The target was a protein containing a DUF7352 domain, and the binder was an 88-residue helical minibinder. The site combined a stretch of the target's strands with the loops around them, offering both hydrophobic and polar groups. All structures and effects on binding described here were predicted by computation, and none was measured.

Target sequence: MITIHKYPIKMHELFSLKMPAGATMLHVAVQHNIPQLWVRVDTSQPEREYLFGIFGTGHDLNKTMNPVDSYNPVALAPHLGSFMIHNDNLVFHLFGGIYA

Starting binder sequence: MSEEEEKRELREYLLEIIQKMKNGEYDPEEAREAFAEALEVLEKYVDKGDKKVAEKVEEFRELLEEGEFNGTVSMLYALAEIAEALAQ

This is the structural model for those sequences.
Amino acid sequence: MITIHKYPIKMHELFSLKMPAGATMLHVAVQHNIPQLWVRVDTSQPEREYLFGIFGTGHDLNKTMNPVDSYNPVALAPHLGSFMIHNDNLVFHLFGGIYA
Amino acid sequence: MSEEEEKRELREYLLEIIQKMKNGEYDPEEAREAFAEALEVLEKYVDKGDKKVAEKVEEFRELLEEGEFNGTVSMLYALAEIAEALAQ
């Protein structure tokens, strides 16, 4: 079945989600104070692990995690959307949607 | 110091750290040091019986010990959640 799934976003510079292969990343928004990612999926496809990461405006994408020299593979991945939390005081940007 | 004055001063302390993390003024190691210090300060405060803040502080202490806070975004979010709880 081709349908739209919703996945809560982990507030972290690198995390993974399991989704059907060939998924299309659609939209990022905050729903009921929870950042969410909407995805078009084909539920007949085998699940794959996809990598994502969140970065703040002005953060150094070359120094995202400890240890400081760690490579973060999603730093140069496609931008998927941006969202704001805490009365728009914090602005974050979601990158990724690449296979682990 | 009154409870309200203590909450206000604690919140102001957290907001200073939050602003630095938000603006990218810390590298991830500096952010982790500031976060760990902030948790120690908060843990002393919650021993005085603030249940709402205590639940968040305990949650984040456990996650820190599990190695979940290795980047600035997660620590920034955690401190912002605590600062909001202090304002209520």
């Amino acid at each position: 079945m081709i349908t739209i799934h919703k996945y809560p976003i982990k507030m972290h510079e690198l995390f993974s989600l399991k989704m059907p292969a060939g998924a299309t990343m659609l939209h990022v928004a905050v729903q009921h104070n929870i950042p969410q990612l909407w995805v078009r999926v084909d539920t007949s496809q085998p699940e794959r692990e996809y990598l994502f990461g969140i970065f703040g405006t002005g953060h150094d994408l070359n120094k995202t995690m400890n240890p400081v020299d760690s490579y973060n593979p999603v730093a140069l991945a496609p931008h998927l959307g941006s969202f704001m939390i805490h009365n728009d005081n914090l602005v974050f940007h979601l990158f990724g949607g690449i296979y682990a | 110091m009154s409870e309200e004055e203590e909450k206000r001063e604690l919140r102001e302390y957290l907001l200073e750290i939050i602003q630095k993390m938000k603006n990218g003024e810390y590298d991830p190691e500096e952010a982790r040091e500031a976060f760990a210090e902030a948790l120690e300060v908060l843990e002393k405060y919650v021993d005085k019986g603030d249940k709402k803040v205590a639940e968040k502080v305990e949650e984040f202490r456990e996650l820190l010990e599990e190695g979940e806070f290795n980047g600035t975004v997660s620590m920034l979010y955690a401190l912002a959640e605590i600062a909001e709880a202090l304002a209520q």

Every mutation was made in the binder. Each candidate was built from the best design so far, the parent, and compared with it.

The first candidate combined K22V and N70Q, and the calculation strongly disfavored it. In the parent, K22 in helix 1 hydrogen-bonded to the backbone of target N89 and lay against target L90, while the loop residue N70 bonded to target H12 and N66. Valine has no side-chain donor, and glutamine carries its amide farther out. No reliable complex emerged, so neither mutation could be singled out.

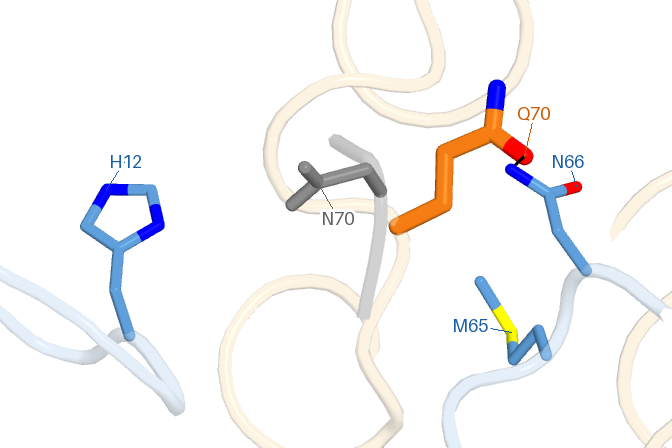
N70Q near target H12, M65 and N66, with the old side chain gray, the new one orange and target residues blue. Only one of the repeated predictions is pictured each time, with dashes for its possible hydrogen bonds; the description keeps to bonds found in a majority of the models.

T72Y with A80Q, both in helix 4, was expected neither to help nor to hurt. Y72 kept threonine's contacts with target E13 and H59 and added a backbone hydrogen bond to target T64. Q80 reached beyond target H86 to N89 and L90. Losses elsewhere, including the salt bridge from binder E68 to target K10, may have offset these gains, and the parent stayed.

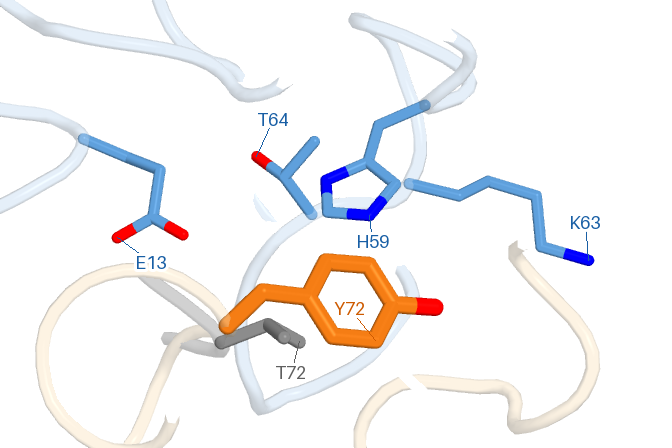
T72Y with target E13, H59, K63 and T64.

M21K, G71A and Y77R together were expected to hurt badly. Binder M21 had bonded to target H59 through its backbone, G71 had only grazed the surface, and Y77 in helix 4 had rested on target M11 and I85. The candidate had no dependable placement. Putting a charge against those two hydrophobic side chains was one plausible cause.

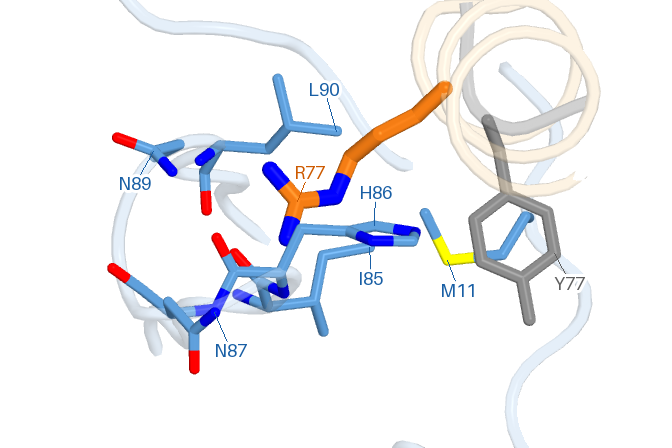
Y77R overlaid on the parent's pose, near target M11, I85 and H86.

The calculation disfavored Q19K, F60Y and L76T as a set. Binder positions 19 and 60 had no lasting contact with the target before or after. L76 in helix 4 had touched target L90 and F92, whereas the shorter, more polar threonine reached only L90. That lost hydrophobic contact was the likeliest explanation.

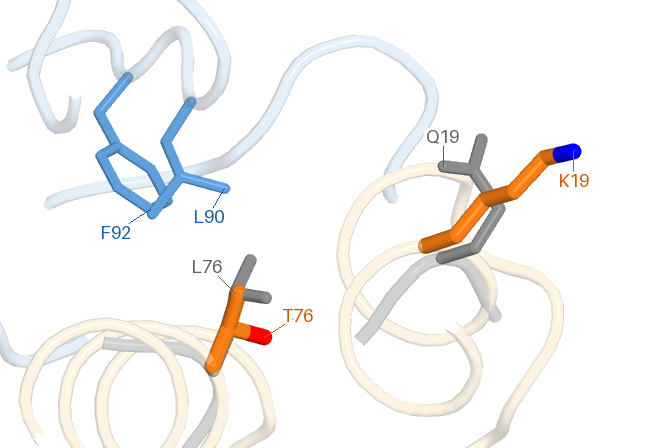
L76T and Q19K with target L90 and F92.

Pairing P28K with E84I was heavily disfavored. P28 in helix 2 had nestled against the target loop from K63 to M65, and E84 in helix 4 had hydrogen-bonded to target H86. The pair gave up a rigid ring and a polar partner, and either might explain why the binder could no longer be placed with confidence.

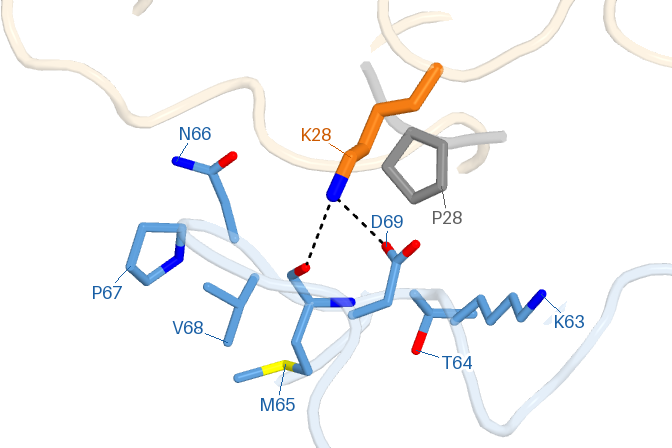
P28K beside the target loop from K63 to D69.

For T72I with L76S, the expected harm was large. Binder T72 had bonded to target E13 through its backbone, which isoleucine could in principle also do. Serine, however, offered little to replace leucine against target L90 and F92. This echoed L76T, although the modelled complex was too uncertain to confirm the cause.

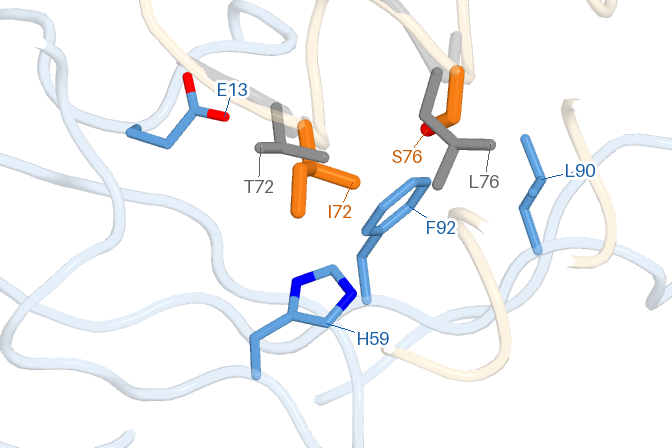
T72I and L76S with target E13, H59, L90 and F92.

E68D and E84K were next, and were strongly disfavored. Aspartate shortened the loop side chain that had formed the salt bridge with target K10, and lysine reversed the charge beside target H86. No trustworthy pose remained to separate the two effects.

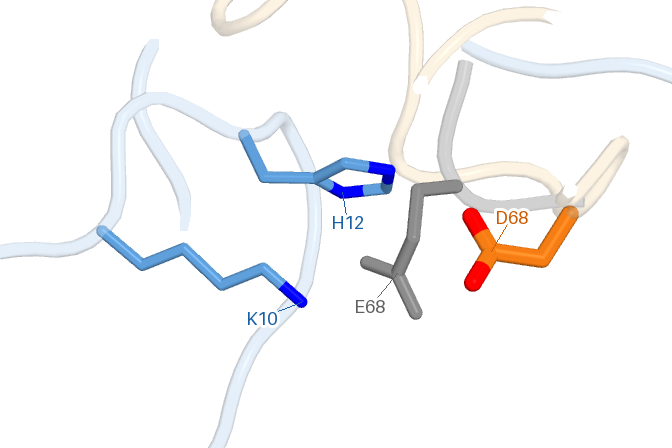
E68D overlaid on the parent's pose, with target K10 and H12.

Three mutations in helix 4, S74F, Y77V and E81T, were expected to hurt considerably. Phenylalanine added bulk where serine had skimmed target M11, H12 and E13. Valine shrank the side chain covering target M11 and I85, and threonine shortened one that had bonded to target H86. Crowding and lost contact were both possible, but the binder's position was unresolved.

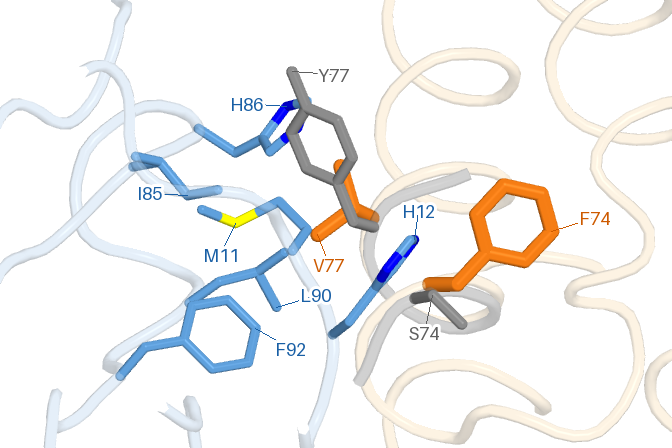
Y77V and S74F near target M11, H12, I85 and H86.

The combination of N23Y, G24N and T72D was sharply disfavored and gave no convincing complex. Binder N23 and G24 had sat just off target G58, where larger residues might not have fitted. Aspartate at position 72 also brought a negative charge near target E13, with possible repulsion.

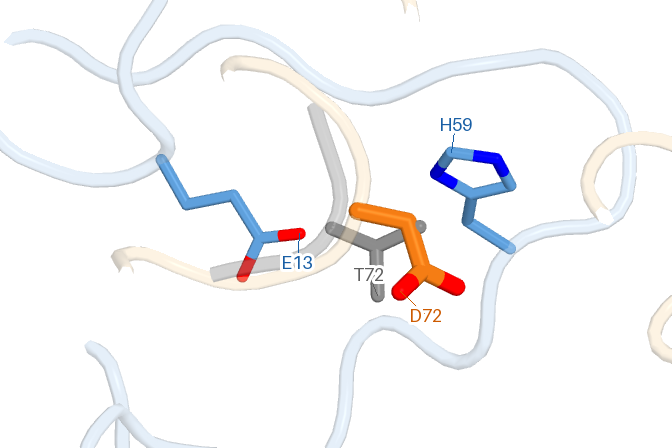
T72D with target E13 and H59.

P28S, E29A and A80G were expected to hurt. Binder positions 28 and 29 both lost their backbone hydrogen bonds to target N66, and serine only brushed the loop that proline had rested against. G80 made little contact with target H86, and binder E84 lost its bond to that histidine. Smaller residues appeared to loosen two separate parts of the interface.

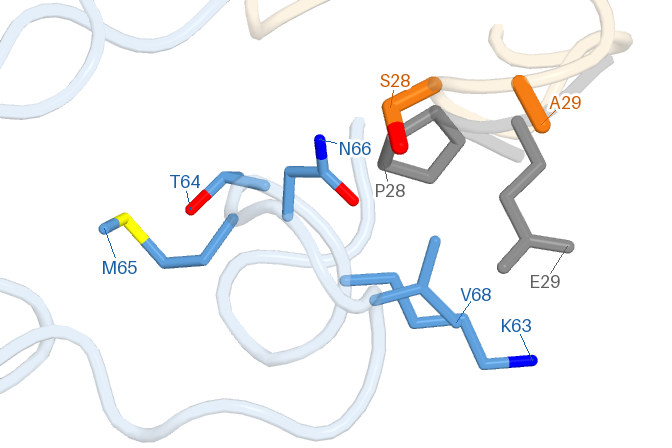
P28S and E29A with target K63, T64, M65 and N66.

With L76D, E81R and E84A, the candidate was strongly disfavored. Aspartate put a charge where leucine had met target L90 and F92, which is usually costly if water is excluded. Both glutamates that had bonded to target H86 were also gone. Without a credible pose, these remained possible explanations only.

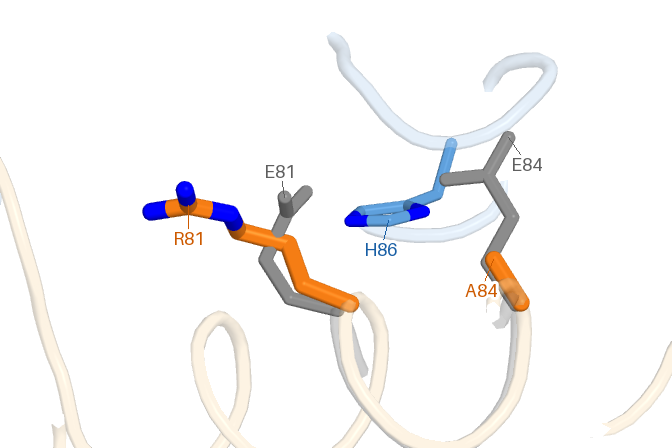
E81R and E84A overlaid on the parent's pose, beside target H86.

R32Y, V73T and L76F carried a large expected penalty, and the prediction settled on no clear arrangement. R32 in helix 2 had been marginal, but V73 in helix 4 had sat among target M11, I54, F55 and F92. Threonine kept its shape while introducing a hydroxyl into those hydrophobic surroundings. Phenylalanine kept position 76 nonpolar but may have been too bulky.

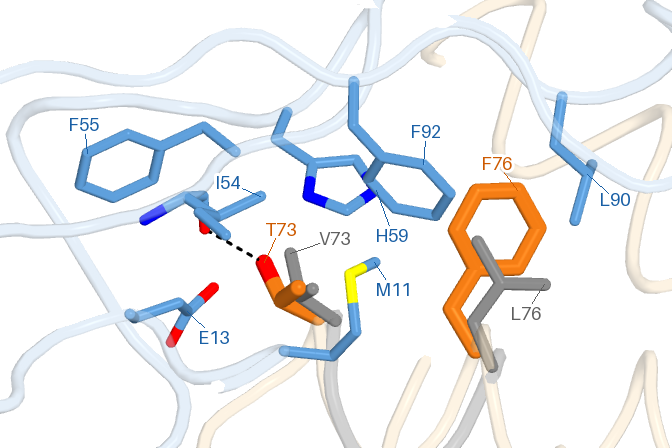
V73T and L76F near target M11, I54, F55, L90 and F92.

K22N, N70E and A80Y were favored by the calculation. Binder N22 stayed against target L90 and hydrogen-bonded to the backbone of target V91, a role suited to a short amide beside a strand. Y80 spread its ring over target I85, H86 and L90, where alanine had met only H86. E70 lost asparagine's hydrogen bonds, and the E68 salt bridge disappeared, so neither was indispensable. The gain plausibly came from positions 22 and 80, though neither was tested alone. All three mutations passed into the new parent.

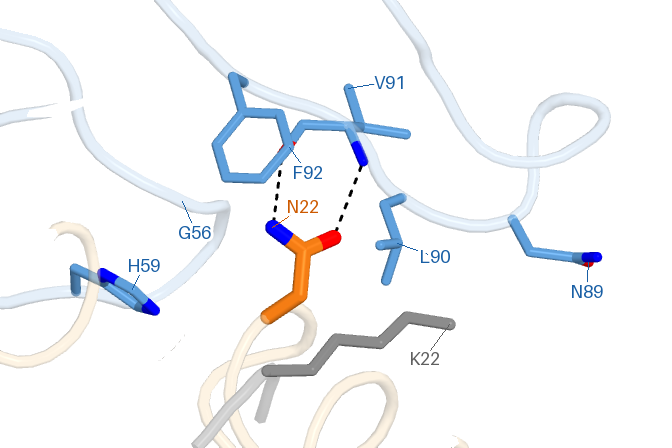
K22N with target H59, N89, L90 and V91.

E58R with E70G was expected to help. Binder position 58, in helix 3, had no persistent target contact with either side chain. G70 formed a backbone-to-backbone hydrogen bond with target E13, where glutamate had only hovered near the surface. Glycine's flexibility may have let the loop settle closer, although an indirect contribution from R58 could not be excluded. Some contacts around helix 1 were lost, but this candidate became the parent.

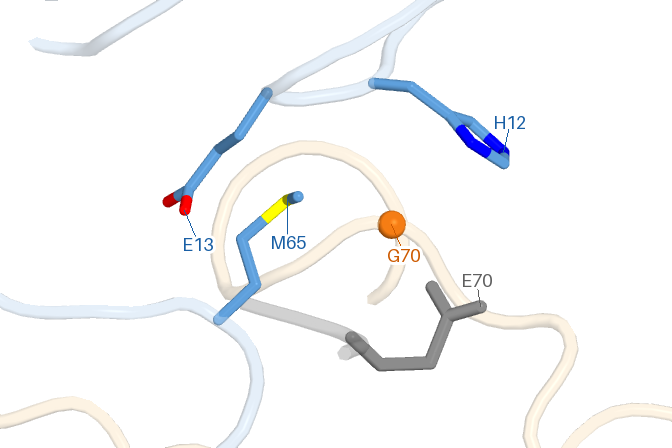
E70G with target H12, E13 and M65.

The calculation strongly disfavored V73F, Y77M and Y80W. Binder F73 lost valine's contacts with target M11 and F55 and met H12 and H59 instead. M77 kept target M11 but lost I85, while W80 retained tyrosine's partners. Binder T72 also lost its backbone bond to target E13, suggesting that helix 4 sat less well despite the hydrophobic replacements.

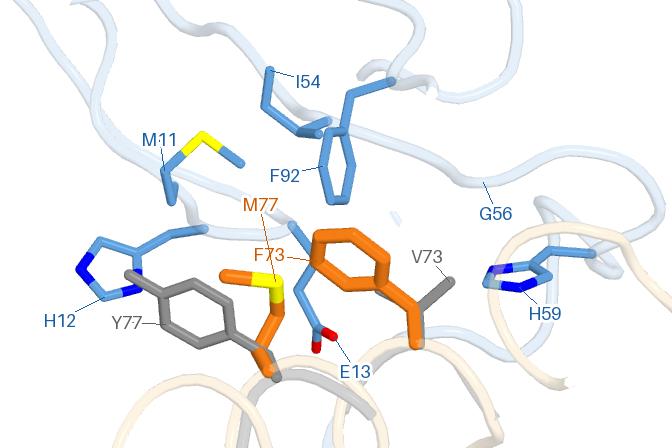
V73F and Y77M near target M11, H12, I54, H59 and F92, with the parent laid onto the new pose.

L15S, T72H and Y80L were expected to do substantial harm. L15 in helix 1 gave up a faint contact with target H86, and H72 preserved threonine's contacts. L80 touched only target H86, losing I85 and L90. That reduced coverage was the clearest suspect, and new contacts from binder G24 and R32 did not compensate.

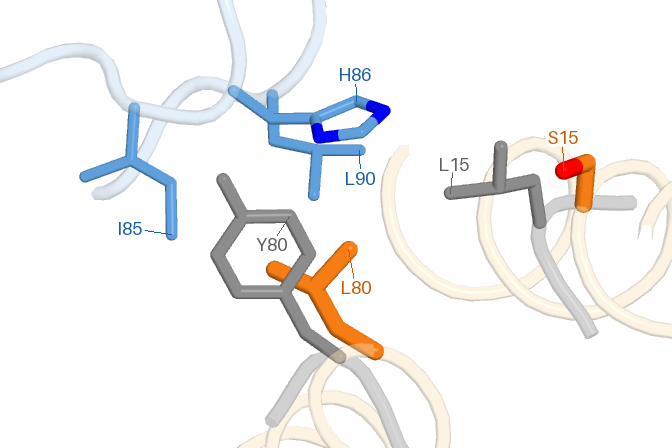
Y80L and L15S with target I85, H86 and L90.

N22D, F69I and Y77N came out heavily disfavored. Binder D22 lost the bond to the backbone of target V91, consistent with aspartate lacking the amide donor. Loop position 69 stayed peripheral. N77 gained a hydrogen bond to target H86, but both it and binder Y80 lost target I85, and binder I18 left target L90. The added polar contacts apparently did not repay these losses.

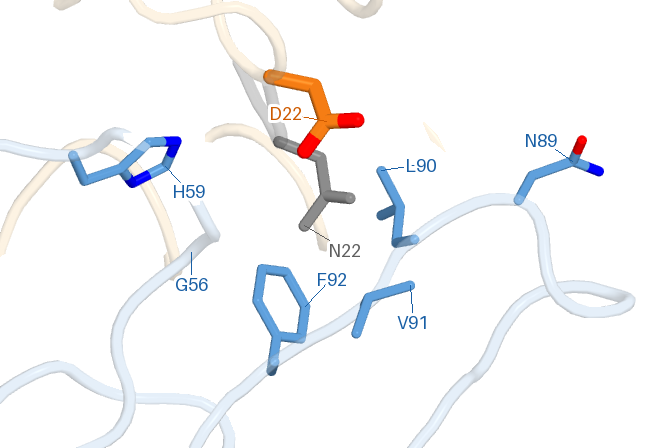
N22D with target H59, N89, L90 and V91.

The best design therefore carried K22N, E58R, N70G and A80Y. It had a confidently modelled interface and was strongly favored over the start.

Final binder sequence: MSEEEEKRELREYLLEIIQKMNNGEYDPEEAREAFAEALEVLEKYVDKGDKKVAEKVREFRELLEEGEFGGTVSMLYALYEIAEALAQ

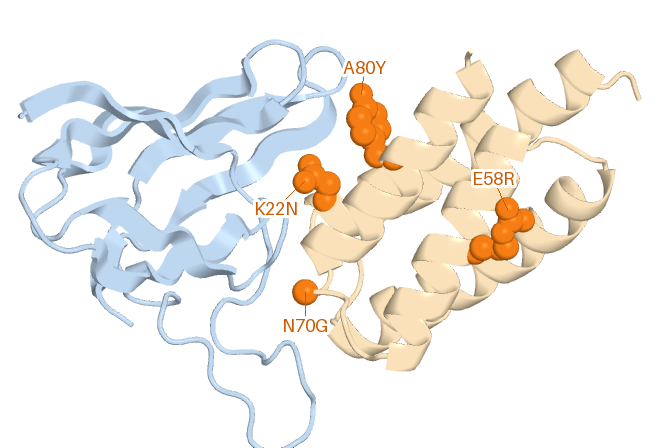
The final complex, with the target pale blue, the binder pale orange and side chains that differ from the start as orange spheres.

Against this target, the predictions favored a hydrophobic face on binder helix 4. That meant a compact V73 among target M11, I54, F55 and F92, L76 against target F92, and tyrosines at 77 and 80 covering target M11, I85, H86 and L90. Around it, they favored an amide at binder position 22 for the backbone of target V91, I18 against target L90, and P28 beside target K63. Glycine at binder position 70 accompanied a close backbone approach to target E13, reinforced by backbone bonds from binder T72 and S74.

The calculations argued against resizing or adding polarity at binder positions 73 and 76, replacing Y77, shrinking position 80, or putting an acid at 22. Because mutations always came in groups, these preferences were inferences, best supported at positions 76 and 77, where every replacement tried belonged to a disfavored candidate.